# Tuning a helical minibinder against a LuxR-related regulator

A phenylalanine on one of the target's helices stands out at this site, ringed by hydrophobic side chains from the binder and followed in sequence by an arginine. The target is a LuxR C-terminal-related transcriptional regulator from Dyadobacter, possibly just one domain of it, and the minibinder has 92 residues. Nothing here is measured: structures and outcomes alike are computed predictions.

Target sequence: MHLTKFPSFHSNAVIDGFSCLKPREWKILVLIVNDFTNSEIMNALNLKRRTILNLRNSIGDKLGLKDEHTLAIFASANRDVILFRYNLYRAKSGNQAIVLP

Starting binder: DIEELFEQFLENFSNAQKILNRLAKKKFSKEEFYDLLYEITDYMLKAGIAFLNLTKEYRKKGIEDYKELEKKIKKAYKKLAEDLFEVYREKQ

A model of the two together, with the target as the first chain:
Amino acid sequence: MHLTKFPSFHSNAVIDGFSCLKPREWKILVLIVNDFTNSEIMNALNLKRRTILNLRNSIGDKLGLKDEHTLAIFASANRDVILFRYNLYRAKSGNQAIVLP
Amino acid sequence: DIEELFEQFLENFSNAQKILNRLAKKKFSKEEFYDLLYEITDYMLKAGIAFLNLTKEYRKKGIEDYKELEKKIKKAYKKLAEDLFEVYREKQ
């Protein structure tokens, strides 16, 4: 168990907005990173427009990014780090092997 | 507030650099290693958010002086990311 060494400094997962992203929110963020439009995300995930807009708002609230344009700019500028973090998230949840960017 | 945003960037970026140094210099259990990867990427992404907001504030206020600082931040951030990925590859 890794937390025994520095628990007060490293209970960071609870404080971090990225640790609060739910599975569908991560999938949407990854699609935004890959320059998918809202219509393309709707089709890829078989979700209604209102649902996509609500999920994008939830992502923005958790990350402190106030609007859809800002979220897209952030995703583009930080693509490699976001994808690296997504792979860590999937590996820690027991779903997938880690793939480097 | 520009000063606050810059302080947020520096704090998160500095914390990420400290974790990178630990990752590069020590051996860890597999679980400890991935927790540190989680933590450094949290700091890096928070620094990225602070940098984005800082850039927006400078442009809103029309401060031309920012271009050199922006270049330095971009370069430092890119190098930190490249160094992280290299450390990860070496420990696989």

The binder's helices 2 and 3 form the interface. Its L37, T41, L84, F85 and Y88 surround the target's F84, while its D42 makes a salt bridge with the target's R85. Each trial is compared with the parent sequence, meaning the best design so far.

## Trial 1: R59Y

With the R59Y replacement, the binder is predicted to bind the target better. Neither arginine nor tyrosine at this helix 2 position holds a steady contact with the target, so the contacts do not explain the gain. Y59 joins the parent sequence.

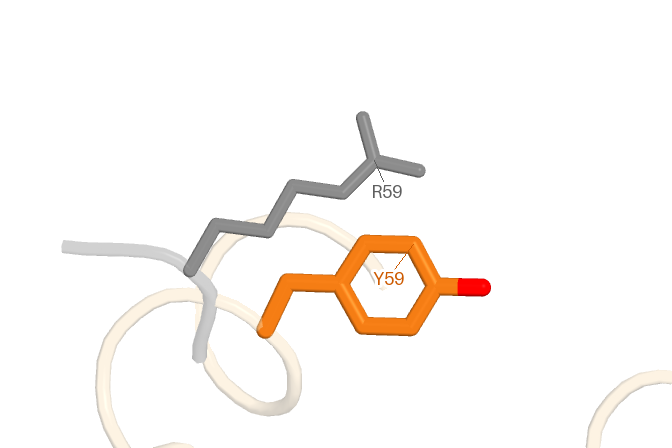
R59Y, with no target residue near enough to draw; close-ups show the old side chain in gray, the new one in orange and target residues in blue. The close-ups each come from a single predicted structure, whose polar contacts are dashed; the text follows the consensus of the predictions, so the two can differ.

## Trial 2: Y38L, Y43D, K46T and F85N

Between the parent sequence and the Y38L, Y43D, K46T, F85N variant, the better predicted binder is the parent. On helix 2, leucine at 38 keeps tyrosine's contacts with the target's R85 and L88 but loses K92 and a hydrogen bond to the Y89 backbone. Position 43 stays out of contact, and T46 settles against the target's V14, which lysine only grazed.

On helix 3, F85 lies against the target's D80, F84 and P101, whereas the small, polar asparagine just brushes F84. The pose shifts. Lost aromatic surface is a plausible cause, though no single replacement can be blamed, and all four are dropped.

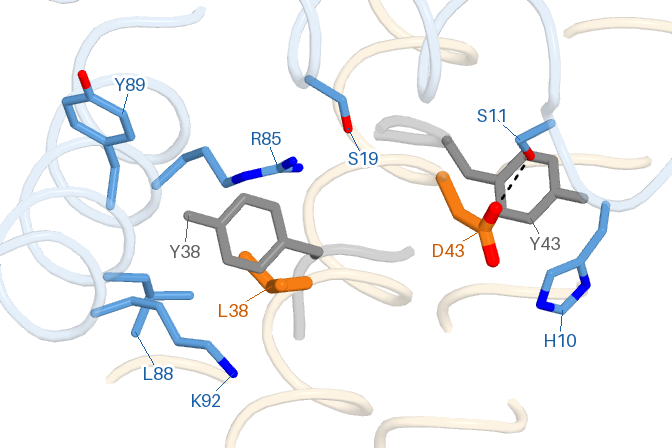
Y38L and Y43D, with target residues including H10, S11, R85, L88, Y89 and K92.

## Trial 3: Y43N

As for Y43N, predicted binding stays about where it was. Neither side chain at this helix 2 position steadily touches the target, which may be why the ring is dispensable. The parent is kept.

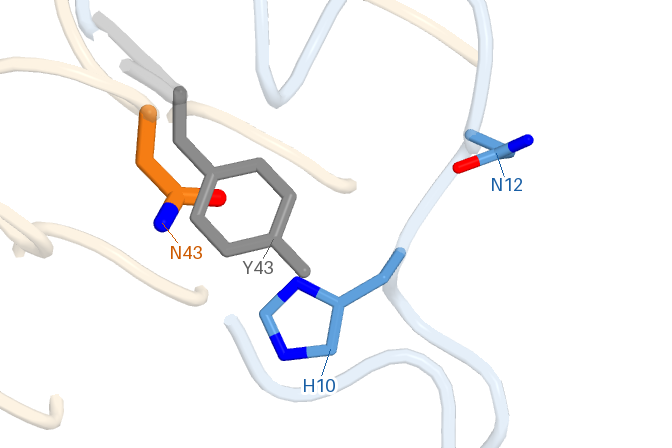
Y43N, with the target's H10 and N12.

## Trial 4: L10A

L10A registers as a possible affinity gain in the model. This helix 1 position has no steady target contact before or after, yet the pose shifts. The binder's K46 now packs on the target's I15, its I49 on V14, and its K78 forms a salt bridge with D80. In exchange, the binder's I49 leaves the target's L65, and its Y38 and K56 lose hydrogen bonds to R85 and T70, respectively.

The smaller side chain may let the binder's helices settle differently, an indirect effect. A10 is carried forward.

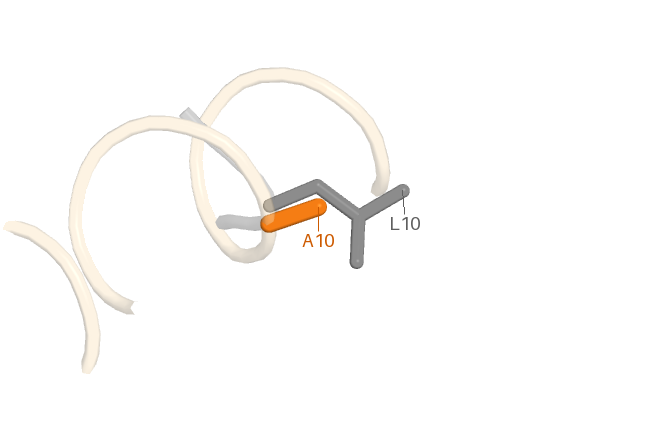
L10A, with the old binder laid onto the new pose and no target residue near enough to draw.

## Trial 5: Y38L, G48Q, K56R and Y88L

If Y38L, G48Q, K56R and Y88L are made together, the binder is expected to bind far worse. On helix 2, L38 still packs on the target's R85 and L88, and Q48 hydrogen bonds to N78, which glycine hardly reached. R56 gives up lysine's contacts with the target's F6 and S8. On helix 3, leucine at 88 keeps the target's F84 and adds L100.

The pose shifts, however, and the binder's K78 and A81 leave the target's D80. Adding a side chain at a glycine could push the partners apart, but that replacement is not tested alone. The parent stands.

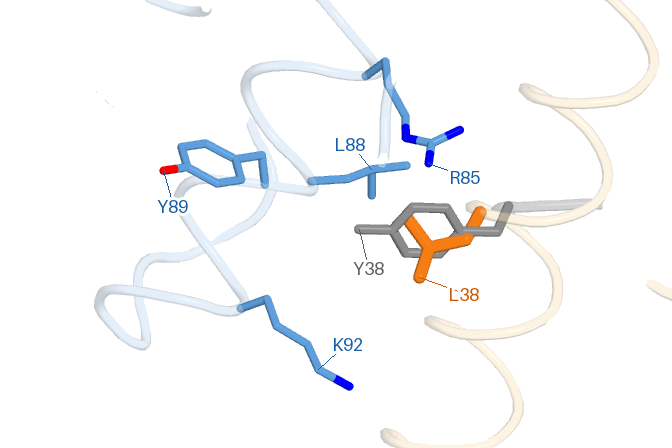
Y38L, with the target's R85, L88, Y89 and K92.

## Trial 6: Q92R

Of the parent sequence and the Q92R variant, neither is the clearly better predicted binder. At the binder's C-terminal tip, glutamine and arginine both lack a steady target contact, so the added charge apparently finds no partner. Q92 stays.

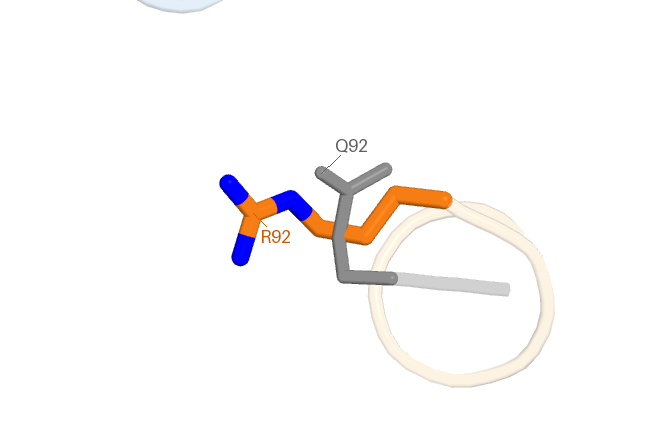
Q92R, with no target residue near enough to draw.

## Trial 7: L45V

When it comes to L45V, predicted binding gets far worse. From the middle of helix 2, leucine reaches into a hydrophobic patch formed by the target's I15, F18, F74 and V81. Valine retains only the phenylalanines, the pose shifts, and the salt bridge to the target's D80 goes. Shorter and branched close to the backbone, valine probably cannot span the patch. L45 is retained.

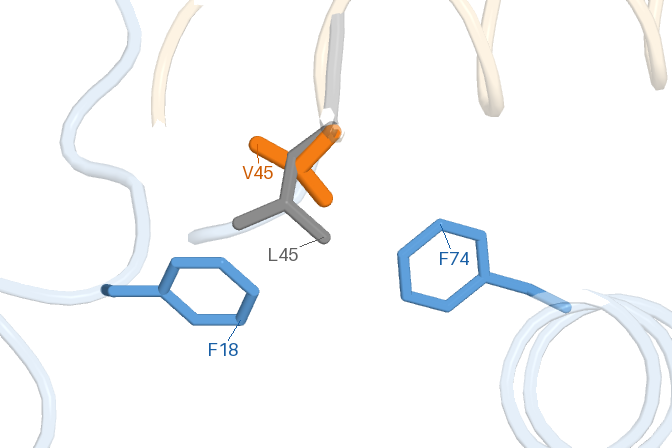
L45V, with the old binder laid onto the new pose and the target's F18 and F74.

## Trial 8: Y34E, N53H, Y59F and F85M

The model flags Y34E, N53H, Y59F and F85M together as a possible affinity loss. On helix 2, glutamate at 34 abandons tyrosine's packing on the target's L88 and A91, a nonpolar surface ill suited to a charge. H53 loses asparagine's hydrogen bond to the target's F9 backbone, and F59 loses the contact with L3 that Y59 makes in the current parent.

On helix 3, M85 keeps the target's D80 and F84 but not L83. The pose shifts, and the cost cannot be apportioned. None of these is kept.

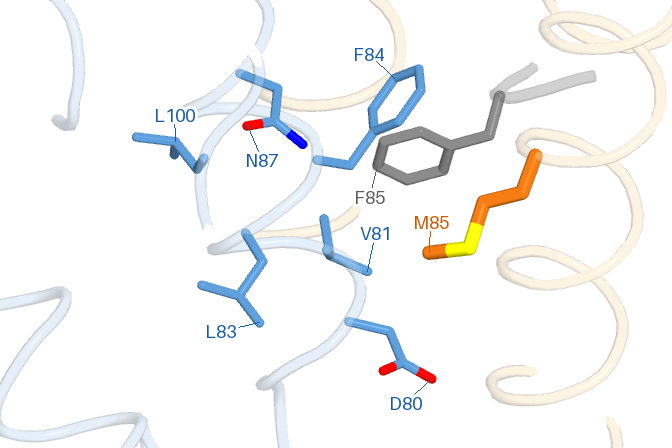
F85M, with the target's D80, V81, L83, F84, N87 and L100.

## Trial 9: F85W

With F85W, the binder is predicted to bind about equally well. Tryptophan stays on the target's F84 and trades D80 and L83 for N87, which the binder's Y88 now contacts too. There seems to be room for a larger ring, but no reward for it. F85 remains.

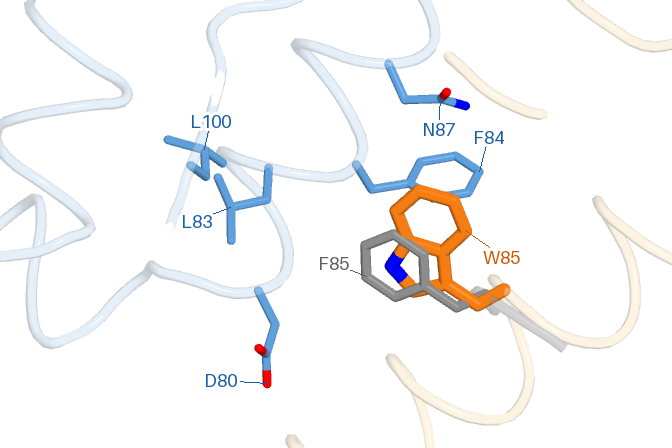
F85W, with the target's D80, L83, F84, N87 and L100.

## Trial 10: R89Q

Set against the R89Q variant, the parent sequence is the better predicted binder. Arginine, late in helix 3, only skims the target's L100, and glutamine makes no steady contact. So faint a contact hardly explains the loss, although the pose also shifts and the binder's K78 and A81 come off the target's D80. R89 is kept.

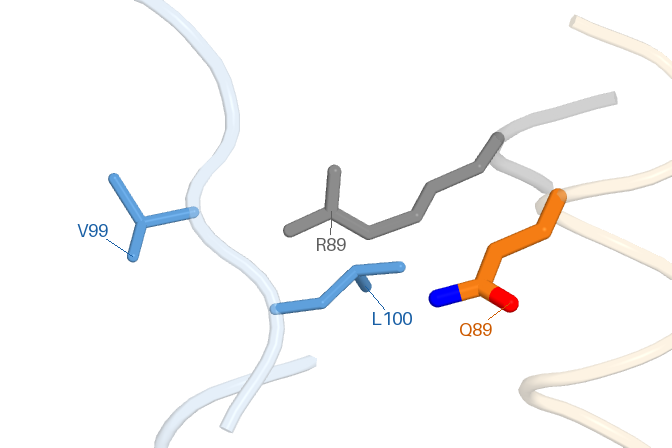
R89Q, with the target's V99 and L100.

## Trial 11: L37F, K56I, Y77E and F85Y

Turning to L37F, K56I, Y77E and F85Y, predicted binding gets far worse. The variant cannot be placed on the target with confidence, so only the old contacts can be read. The binder's L37 and F85 both pack on the target's F84, its K56 hydrogen bonds to S8, and its Y77 to N78.

Crowding around the target's F84, or a new negative charge near its D80, could be responsible, but both are conjecture. The parent is unchanged.

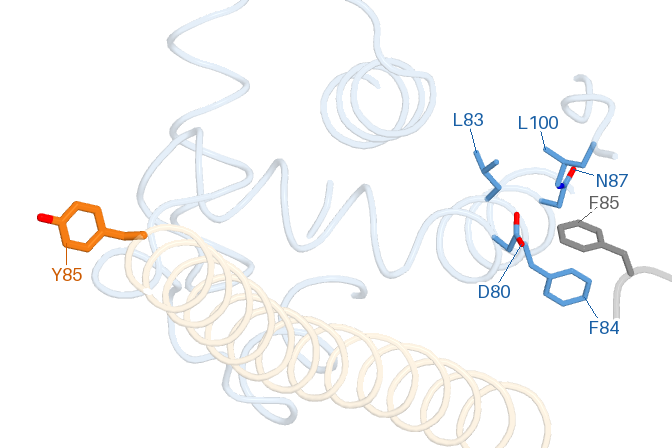
F85Y, with the variant laid onto the earlier pose beside the target's D80, L83, F84, N87 and L100.

## Trial 12: F85V

F85V is flagged as a potentially large loss of predicted affinity. Valine gives up the ring's packing on the target's D80, L83 and F84 and merely grazes L100. The pose shifts, undoing the contacts gained with L10A. Since tryptophan is tolerated, this position probably needs bulk and reach as well as hydrophobicity. F85 stays.

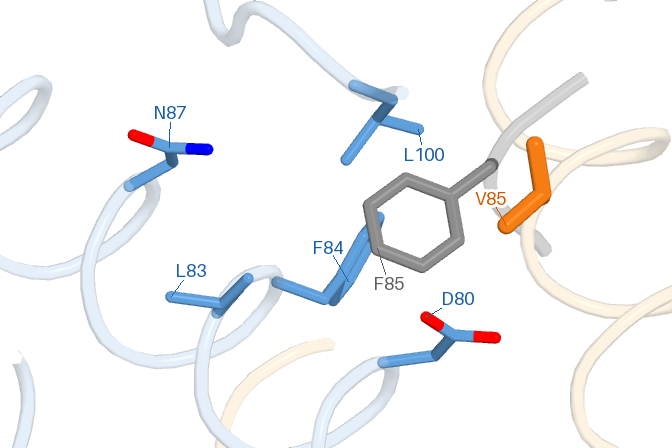
F85V, with the target's D80, L83, F84, N87 and L100.

## Trial 13: L45Q, I49A, L52V and L84W

If L45Q, I49A, L52V and L84W are combined, the binder is expected to bind worse. Q45 leaves the target's I15 and V81 and hydrogen bonds to the L63 backbone. A49 touches the target's L65 instead of F9, S11, V14 and F74, while V52 moves from F9 and A77 to T70, I73 and F74. On helix 3, W84 adds the target's V81 to F84.

Thinning helix 2's hydrophobic stripe may be what shifts the pose, though the individual effects are unresolved. The set is dropped.

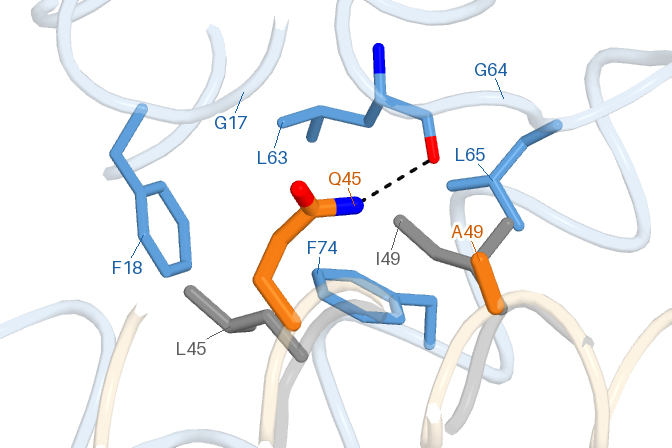
L45Q and I49A, with the old binder laid onto the new pose and the target's G17, F18, L63, G64, L65 and F74.

## Trial 14: K46R, Y77R, Y88F and Q92R

Of the parent sequence and the K46R, Y77R, Y88F, Q92R variant, the better predicted binder is the variant. R46 keeps the target's I15 and adds a hydrogen bond to N12. On helix 3, R77 keeps the bond to the target's N78 and adds one to its A77 backbone. Arginine's long stem and multiple donors suit such polar edges.

Without the hydroxyl, F88 extends from the target's F84 to its L88 and I98. R92 hydrogen bonds to the target's Q96 backbone and packs on I98, which the binder's R89 now reaches as well. Q92R alone made little difference, so any contribution probably depends on the other replacements. Credit goes to the group, and all four are carried forward.

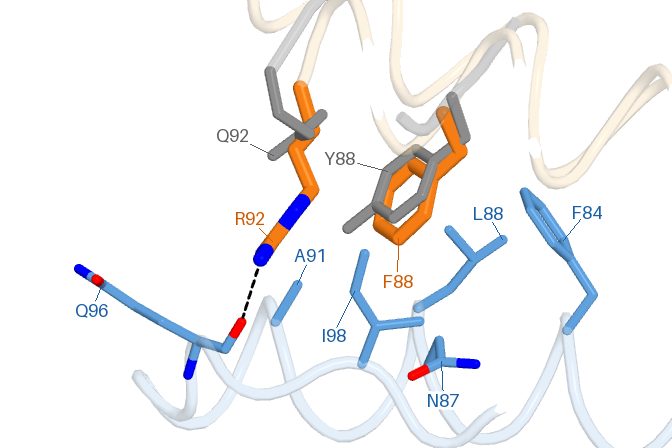
Y88F and Q92R, with the target's F84, N87, L88, A91, Q96 and I98.

## Trial 15: T55I

For T55I, predicted binding is essentially unchanged. Neither residue at this helix 2 position holds a steady target contact, so the extra hydrophobic surface seems to go unused. The parent is kept.

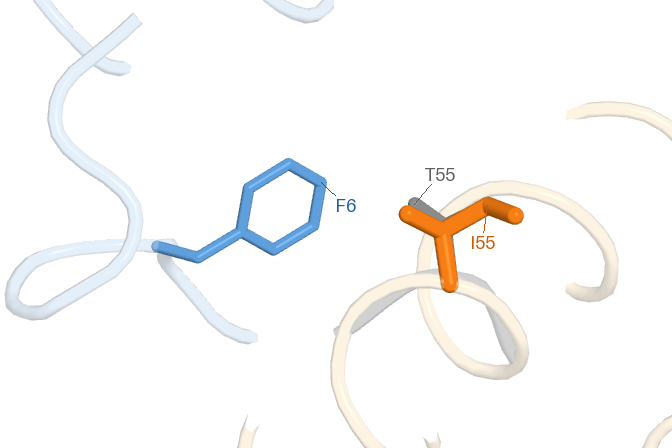
T55I, with the target's F6.

## Trial 16: R46M

The model flags R46M as a potentially large affinity loss. No reliable pose emerges for the variant. Methionine might mimic arginine's packing on the target's I15, but it lacks both the charge and the donors that reach N12. Since lysine serves in earlier parents, a long, positively charged side chain seems preferred. R46 remains.

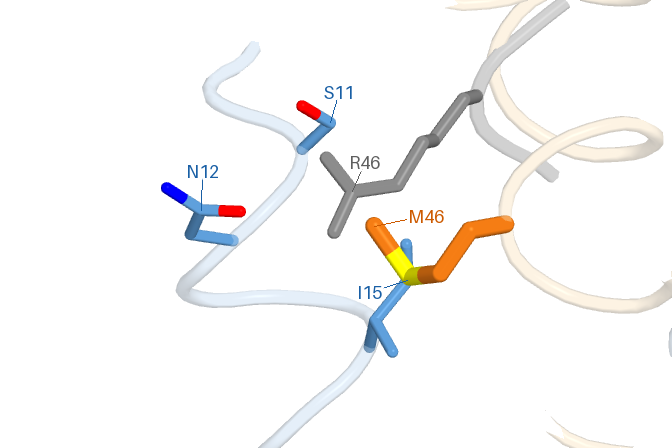
R46M, with the variant laid onto the earlier pose beside the target's S11, N12 and I15.

## The resulting design

The best design is the trial 14 variant, carrying L10A, K46R, R59Y, Y77R, Y88F and Q92R. It is predicted to bind far better than the starting design, with a confidently modelled interface.

Final binder: DIEELFEQFAENFSNAQKILNRLAKKKFSKEEFYDLLYEITDYMLRAGIAFLNLTKEYYKKGIEDYKELEKKIKKARKKLAEDLFEVFREKR

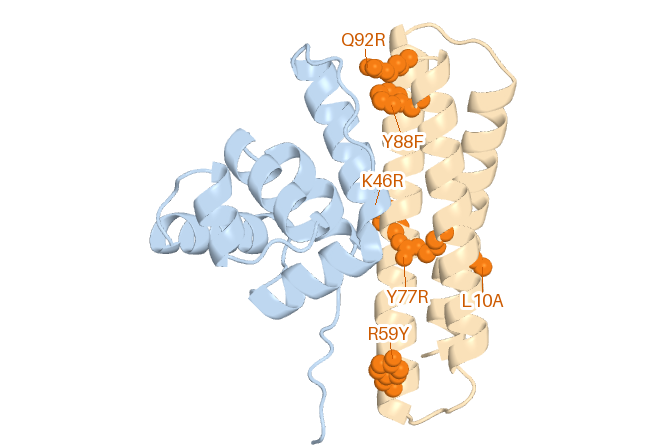
The final complex, with the target in pale blue, the binder in pale orange and side chains that differ from the start as orange spheres.

## What this target wants from a binder

The predictions favor hydrophobic coverage of two regions. Binder L45, I49 and L52 cover the target's F9, V14, I15, F18, F74 and V81, and leucine at 45 does far better than valine. Binder L37, L84, F85 and F88 enclose the target's F84, with phenylalanine or tryptophan preferred at 85. Nearby, binder Y34 and Y38 lie on the target's L88.

Around these regions, the favored design uses polar partners: binder T41 and D42 for the target's R85, binder K78 for D80, and arginines at 46, 77 and 92 for N12, N78 and the Q96 backbone. The arginines at 77 and 92 are supported only as part of a group. Alanine at 10 and tyrosine at 59 are also favored, apparently indirectly, while the single replacements at 43 and 55 matter little.

The predictions argue against valine at 45 or 85, methionine at 46 and glutamine at 89. They also counsel caution with changes that pull the binder's K78 off the target's D80, a loss that accompanies many of the poorer variants.